# Side-chain changes in a minibinder against a Bacillales VOC family protein

A site built largely from loops poses a chemical problem: a binder must accommodate exposed backbone groups alongside aromatic and acidic side chains. The target here, a VOC family protein from Bacillales, presented such a site. All structures and binding effects described were computed, and none was measured in the laboratory.

Target sequence: MSMLKPSLRFIYFYCNDLKEVRKFYSELIWLQEIYFEDGASVAYQSDELQISFSQTAEKIPFHDGWGIQPGWQGGELPVPSWSIECEEDSFRGIIERLQQAKVESFHPHPVWNGYWSYPVKDPAGNTVEITWPGEEGALKFSL

Starting minibinder: MIRIFEDREEGGTFIFDTDTKELVYIDKNGEEVFRVRLSDLDSDKLSDSQLRFLFSRVKWYYR

Co-folded model of the target and the binder:
């Protein structure tokens, strides 16, 4: 086994509304929520990486535009973007839940650019790309 | 038309056919690693820098 390298372990965010964060990341995406304290924070675990959102009274501006994303024009906001990779069944379920909840999306449906991609906005307007590598033609949206 | 881009992350080569939308990645040792059609890509609207960024993401999904 190779020597272990440093790894990403924690990413910290502020938020204004923990309920909106949980609605998006827990209820729509189904990330593993491992901690919640109302008025304080919520945390999610993905393998060894944990992300958390701490509530603050300081107004956090909504990002009214798109951050960088592969293969699409219009992602020019100088803010972080990230992706959430999933397998086919999870991808299908996430897309359906996001559309039912009318979450803002960059395209009306997932697109294939060498992998399946569906960029959406989280509660703060961050660009979150829902991805599934899959295969070309595995999903049909224009038939 | 064939477009060729250096992969500065790992030293390979991206070969992209703008007509068929086929992307081929050749690693630093000259071996074809993957080939995939980017069927939904509107490549005419992307700069060379944007294409390189996408090709890098595709490579990492197939690695």
């Amino acid at each position: 086994m190779s020597m272990l390298k440093p790894s990403l372990r924690f990413i910290y965010f502020y938020c204004n509304d923990l309920k909106e964060v949980r609605k998006f990341y827990s209820e729509l995406i189904w990330l593993q929520e491992i901690y919640f304290e109302d008025g304080a924070s919520v945390a999610y675990q993905s393998d060894e990486l944990q992300i958390s959102f701490s509530q603050t009274a300081e107004k956090i501006p909504f990002h009214d535009g798109w951050g960088i994303q592969p293969g699409w024009q219009g992602g020019e906001l100088p803010v972080p973007s990230w992706s959430i990779e999933c397998e086919e069944d999870s991808f299908r379920g996430i897309i359906e839940r996001l559309q039912q909840a009318k979450v803002e999306s960059f395209h009306p449906h997932p697109v294939w650019n060498g992998y399946w991609s569906y960029p959406v906005k989280d509660p703060a307007g961050n660009t979150v790309e829902i991805t599934w590598p899959g295969e070309e033609g595995a999903l049909k949206f224009s038939l | 038309m064939i477009r060729i881009f250096e992969d500065r992350e790992e030293g390979g080569t991206f070969i992209f056919d703008t007509d068929t939308k086929e992307l081929v990645y050749i690693d630093k040792n000259g071996e074809e690693v993957f080939r995939v059609r980017l069927s939904d890509l509107d490549s005419d609207k992307l700069s060379d820098s944007q294409l390189r960024f996408l090709f890098s993401r595709v490579k990492w999904y197939y690695r």

The binder had 63 residues, and all residues named below with higher numbers belong to the target. Initially, its fourth strand and the following loop lay against Trp112 and Glu136, while its helix covered Pro70 and Tyr115. Each step was compared with the baseline, the best design up to that point.

## S39P+L54F

Ser39, in the binder's loop, hydrogen-bonded to Glu136, and helical Leu54 rested on Pro70 and Gly71. With proline and phenylalanine in their places, predicted binding was reduced. The complex could not be modelled reliably, leaving the cause unknown.

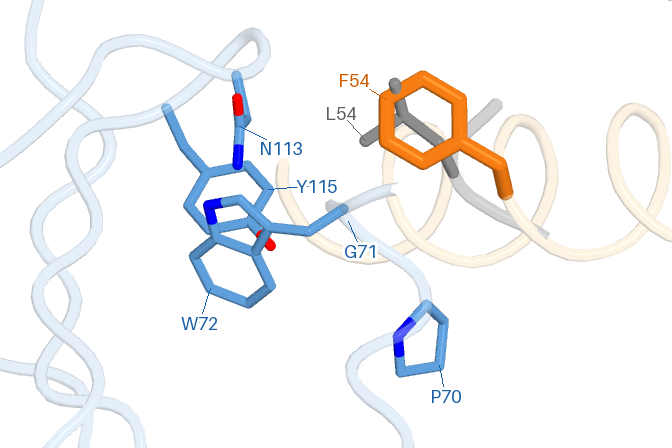
L54F beside target Pro70, Gly71, Asn113 and Tyr115, with the old side chain gray, the new one orange and target residues blue. The close-ups each come from a single predicted structure, whose polar contacts are dashed; the discussion ignores those that don't recur across predictions.

## L38H+Y61M

Loop residue Leu38 grazed Trp112, Asn113 and Gly114; helical Tyr61 lay against Glu85, Tyr115 and Pro133 and hydrogen-bonded to Thr131. Computed binding went down. No dependable arrangement emerged, although methionine necessarily lacked the tyrosine hydroxyl.

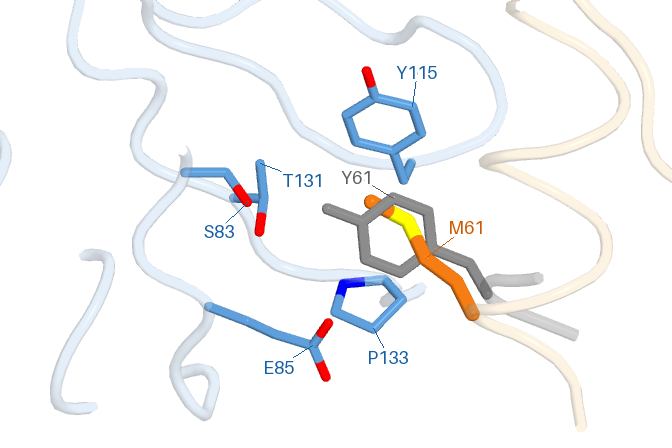
Y61M with target Glu85, Tyr115, Thr131 and Pro133.

## L54F+Y62R

Leu54, over Pro70 and Gly71, was changed together with helical Tyr62, which only brushed Trp112 and Gly114. The pair was predicted to be advantageous and became the baseline. Phe54 additionally reached Asn113 and Tyr115, while Arg62 hydrogen-bonded to the backbone of Gly114, Pro133 and Gly134. A broad ring plausibly suited the flat patch, and a guanidinium group the exposed carbonyls, but their contributions were not separated.

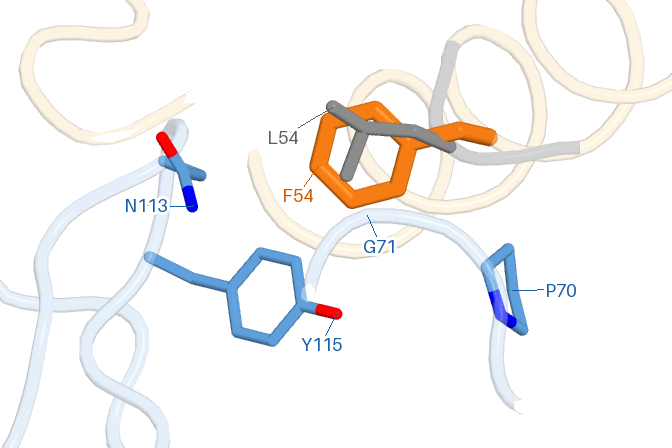
L54F with target Pro70, Gly71, Asn113 and Tyr115.

## Y61M

This step changed only Tyr61, which touched Glu85, Tyr115, Thr131 and Pro133. Predicted affinity was lower. Methionine kept most of the packing but lost the contact and hydrogen bond with Thr131, suggesting that hydrophobic bulk alone was insufficient.

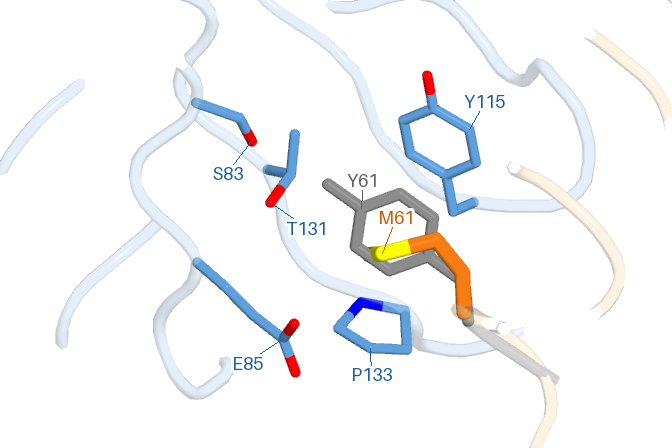
Y61M among target Ser83, Glu85, Tyr115, Thr131 and Pro133.

## F53Y

Helical Phe53, lying against Pro70, received a hydroxyl group. The change was predicted to be tolerated, without displacing the baseline. Tyr53 also reached Ile68, but contacts from Val36 to Gly114 and Leu41 to Asn113 disappeared, perhaps offsetting that addition.

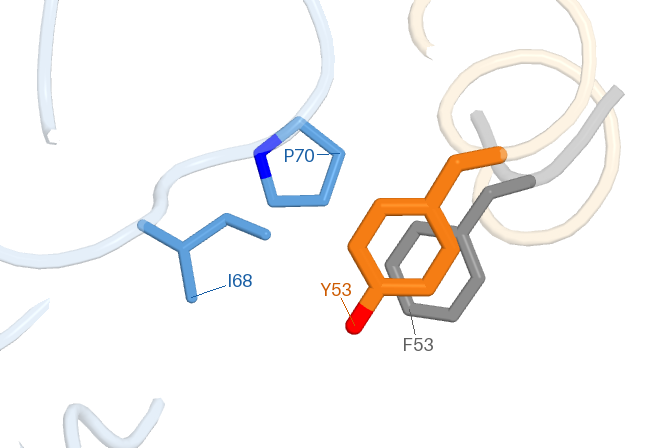
F53Y beside target Ile68 and Pro70.

## L38Y+L46H

Both loop leucines made only glancing contacts, Leu38 with Trp112 through Gly114 and Leu46 with Gly71. Computed binding went down sharply. Tyr38 hydrogen-bonded to the Gly71 backbone, and His46 skimmed Trp72 and Gln73. New bonds formed nearby, but Ser39 lost Glu136 and Asp40 lost its backbone pairing with Trp112. The larger side chains may have forced an unfavorable loop arrangement.

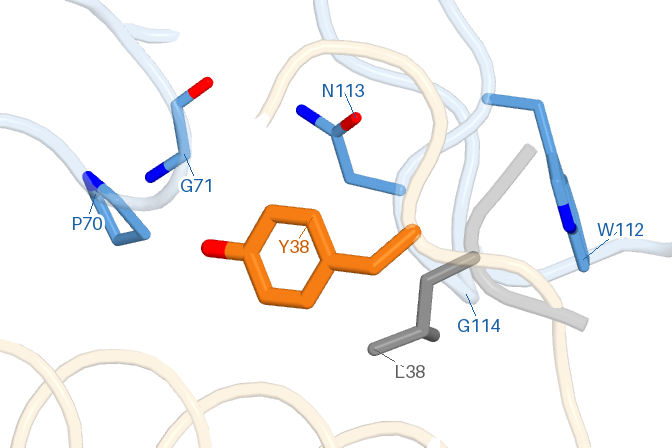
L38Y with target Gly71, Trp112, Asn113 and Gly114.

## F53R

Phe53, the ring against Pro70, was next replaced by arginine. Predicted binding was essentially unchanged, and the baseline stood. Arg53 scarcely reached Pro70, implying that this aromatic contact contributed little.

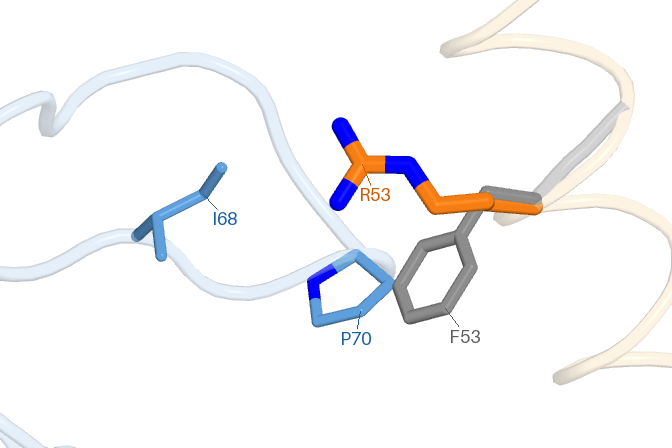
F53R near target Ile68 and Pro70.

## R37F+D42W+L46A+R62M

Strand residue Arg37 formed a salt bridge with Glu136, and Arg62 bonded to target backbone; Asp42 and Leu46 lightly touched Gln73 and Gly71, respectively. The combination was predicted to be severely damaging. Its binding mode was unresolved. Losing both arginines beside an acidic loop was a plausible cause, though no change was isolated.

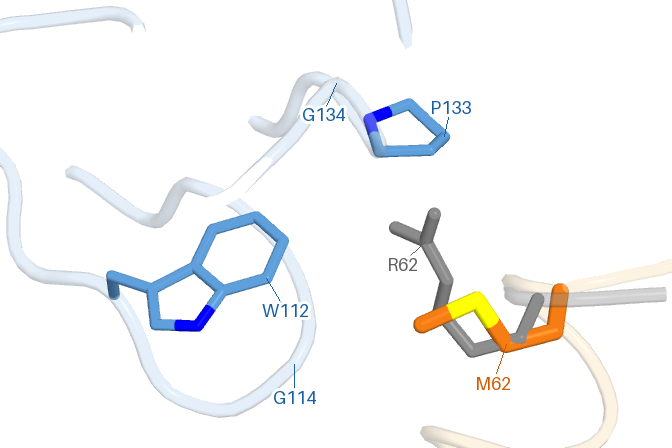
R62M, superimposed on the baseline complex, with target Gly114, Pro133 and Gly134.

## Y61W

Tyr61, hydrogen-bonded to Thr131 amid Glu85, Tyr115 and Pro133, was enlarged to tryptophan. Predicted affinity was much lower. The indole lost both the hydrogen bond and the Pro133 contact. Together with methionine, this suggested a need for tyrosine's particular shape and hydroxyl.

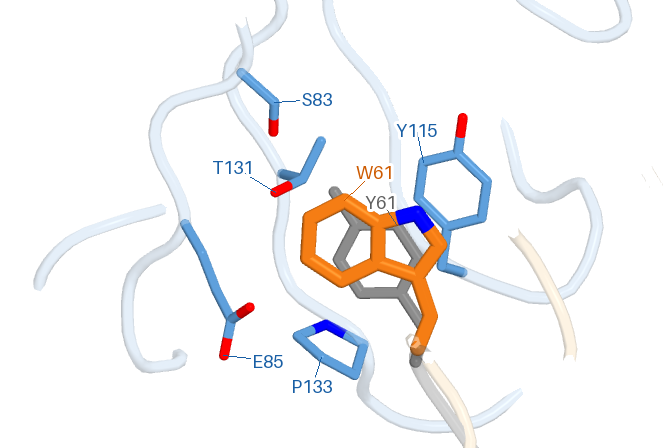
Y61W among target Glu85, Tyr115, Thr131 and Pro133.

## R57H+R62L

Helical Arg57 touched Pro70 and formed a salt bridge with Glu129, while Arg62 bound the backbone of Gly114, Pro133 and Gly134. Histidine and leucine here greatly reduced predicted binding. The model gave no trustworthy placement, but neither replacement offered arginine's reach or dependable charge.

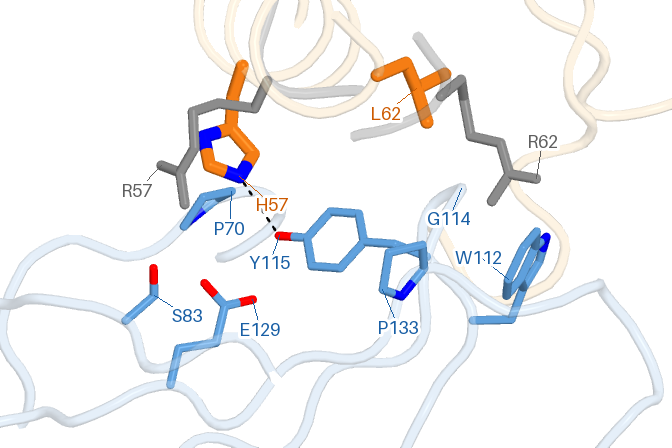
R57H+R62L with target Pro70, Gly114, Glu129 and Pro133.

## R37H+L38A+R57P+R62Y

This step changed the arginines facing Glu136, Glu129 and the backbone around Pro133, together with Leu38 at the edge of Trp112. Computed binding went down steeply, and the orientation became uncertain. Lost positive charge and a helix distorted by proline were both possible explanations.

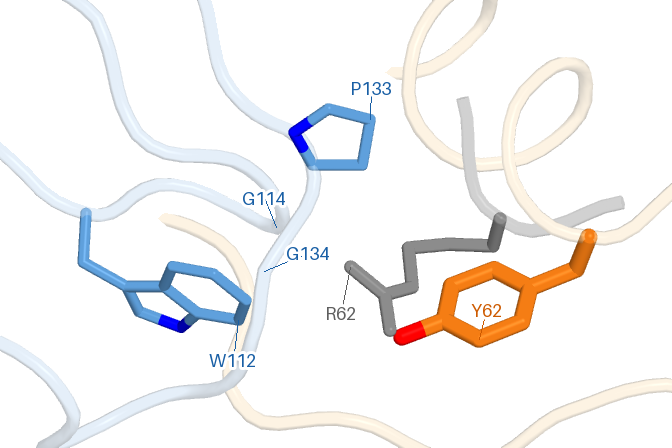
R62Y, overlaid on the baseline complex, with target Gly114, Pro133 and Gly134.

## S39H+F54H

Histidine replaced both Ser39, bonded to Glu136, and Phe54, spread over Pro70, Gly71, Asn113 and Tyr115. Predicted affinity was similar, so neither change was kept. His39 retained the Glu136 bond and touched Trp112; His54 kept most ring contacts and hydrogen-bonded to the backbone of Pro70, Gly71 and Asn113. The new bonds may merely have repaid the cost of burying polar groups.

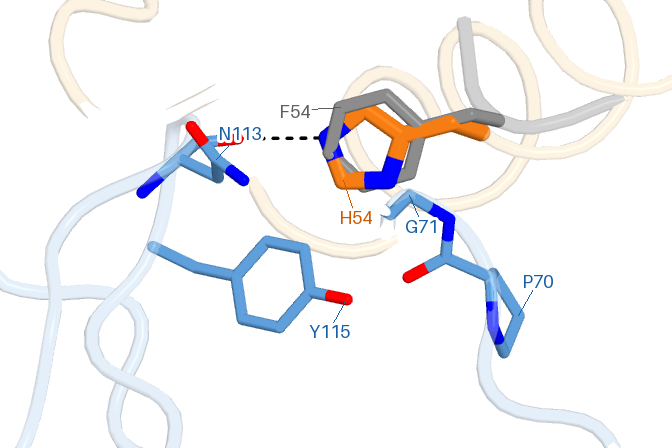
F54H with target Pro70, Gly71, Asn113 and Tyr115.

## R37P+L46I

Arg37 paired with Glu136 and bonded through its backbone to Trp112, whereas Leu46 grazed Gly71. The changes were predicted to be damaging. Pro37 preserved the backbone bond but not the salt bridge, and Ile46 had no persistent partner. Asp40 and Leu41 also lost backbone bonds to Trp112 and Asn113, so either charge or loop geometry could have been responsible.

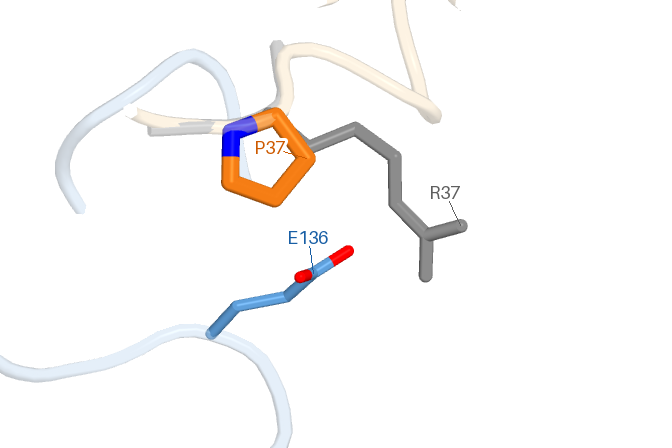
R37P beside target Glu136.

## S39P

Ser39, hydrogen-bonded to Glu136, was now changed alone. Predicted binding was improved, and proline entered the baseline. Pro39 settled against Trp112, while Asp40 gave up its bonds to that residue. Proline's fit against the indole and its rigidity probably outweighed those losses. Its different showing in the first step suggested a dependence on the surrounding sequence.

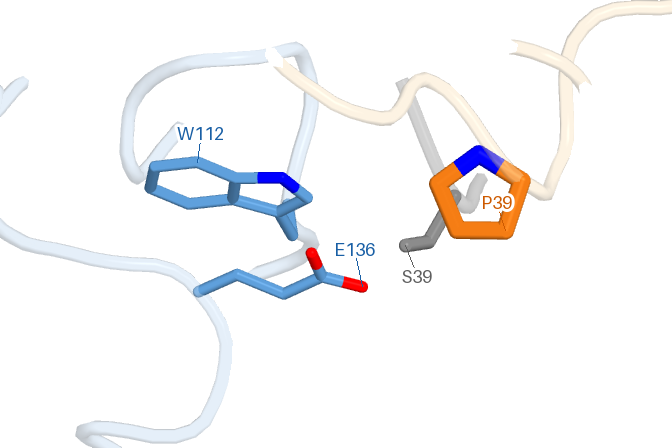
S39P with target Trp112 and Glu136.

## L38F+D40M+L46I+R62Q

In this baseline Leu38 touched Asn113, Asp40 touched Trp72, and Leu46 touched Gly71 and Trp72; Arg62 had added a salt bridge with Glu135. Predicted affinity was far lower after all four were changed. No credible complex was obtained. As in every earlier loss of Arg62, accompanying changes obscured its share.

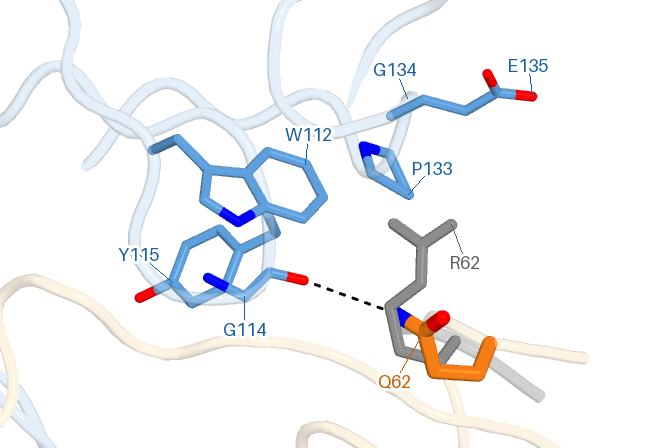
R62Q with target Gly114, Pro133, Gly134 and Glu135.

## D40E

Asp40, against Trp72, was lengthened by a methylene group. Computed binding held level, and the change was not retained. Glu40 only skirted Trp72 and Trp112, while Lys45 gained contact with Gln73, apparently an even exchange.

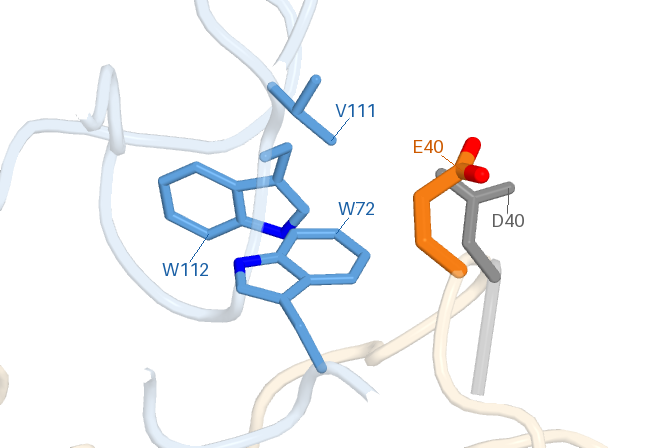
D40E near target Trp72, Val111 and Trp112.

## F16Y

Phe16, in the second strand, had no lasting contact with the target. Tyrosine was predicted to be tolerated but was not adopted. It too stayed clear of the interface, consistent with the lack of effect.

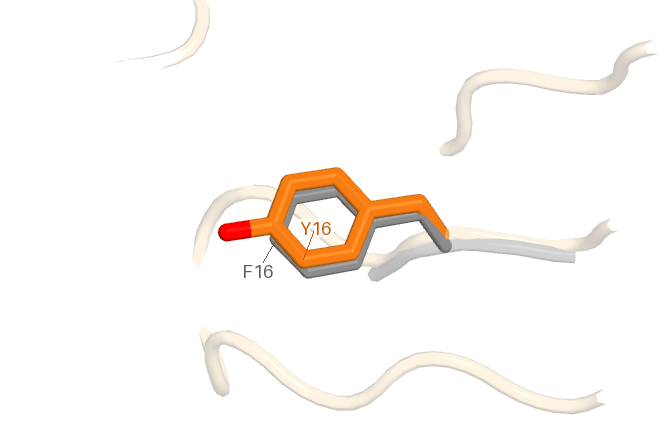
F16Y, with no target residue near enough to be drawn.

## F16Y+E22I+V24T+D40E

Strand residues Phe16, Glu22 and Val24, all away from the target, were changed along with Asp40, which touched Trp72. Computed binding went up, and all four changes were carried forward. Glu40 now lay against Trp72, Val111 and Asn113, and its backbone, like that of Leu41, bonded to Asn113. Because F16Y and D40E had each been neutral alone, the gain presumably required the third-strand changes or the combination. Isoleucine and threonine, both favorable in strands, may have steadied the scaffold.

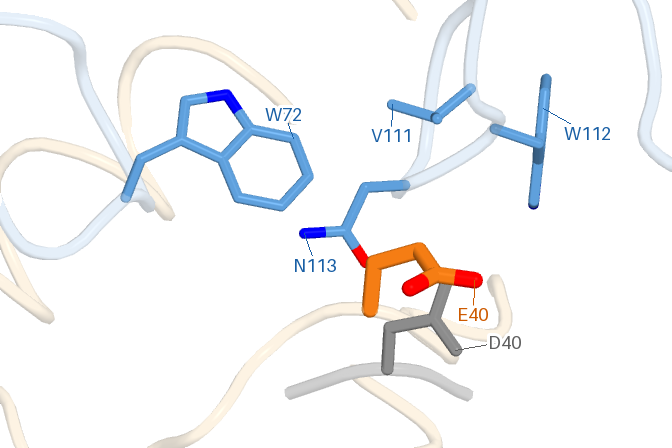
D40E with target Trp72, Val111, Trp112 and Asn113.

## L46V+W60R

Leu46 rested on Gly71, while helical Trp60 had no regular partner on the target. Predicted affinity was higher, and the pair joined the baseline. Val46 drew back from Gly71 and Arg60 remained out of contact. The Glu40 backbone gained a bond to Gln73, but Leu41 lost its bond to Asn113. These contacts did not clearly explain the gain.

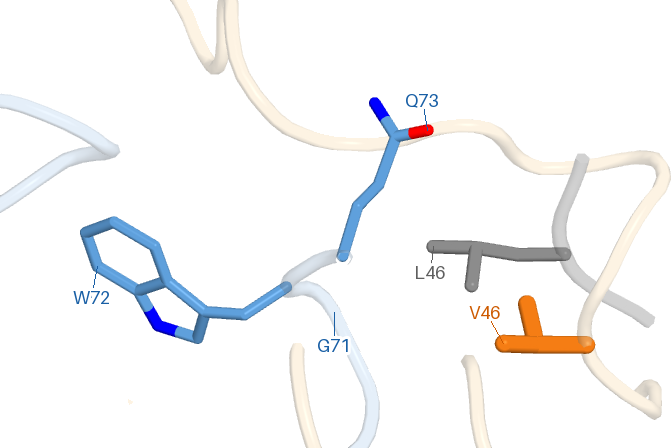
L46V near target Gly71, Trp72 and Gln73.

## The resulting design

The best design carried F16Y+E22I+V24T+S39P+D40E+L46V+L54F+W60R+Y62R. Its predicted binding was greatly improved over the start, and its interface was modelled with confidence.

Final sequence: MIRIFEDREEGGTFIYDTDTKILTYIDKNGEEVFRVRLPELDSDKVSDSQLRFFFSRVKRYRR

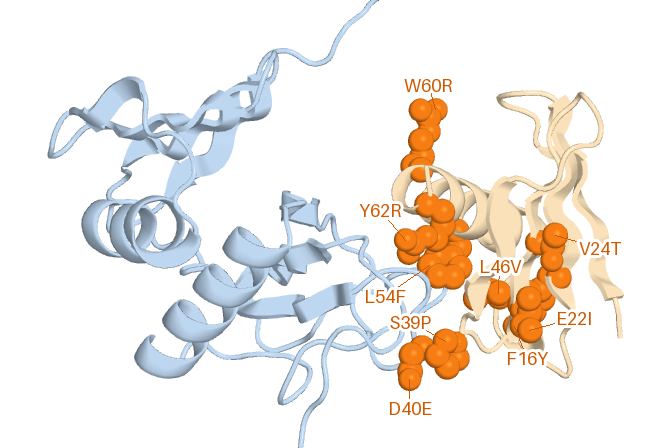
The final complex, with the target pale blue, the binder pale orange and side chains differing from the start as orange spheres.

## What the target asks of a binder

The predictions favored tyrosine at binder position 61, where it packed between Tyr115 and Pro133 and hydrogen-bonded to Thr131; neither methionine nor tryptophan could substitute. They also favored arginine at 62, facing backbone carbonyls and Glu135, and at 37, facing Glu136, although these were only ever changed alongside other residues. The same caution applied to Arg57, which finally lay against Tyr115.

Elsewhere, the favored design placed proline at 39 against Trp112, glutamate at 40 between Trp72 and Asn113, and a flat ring at 54 over Pro70 and Gly71. Position 53 was permissive. The predictions argued against stripping out the interface arginines, and against combinations placing an aromatic residue at 38. Extra hydrogen bonds alone were no guide to better predicted binding.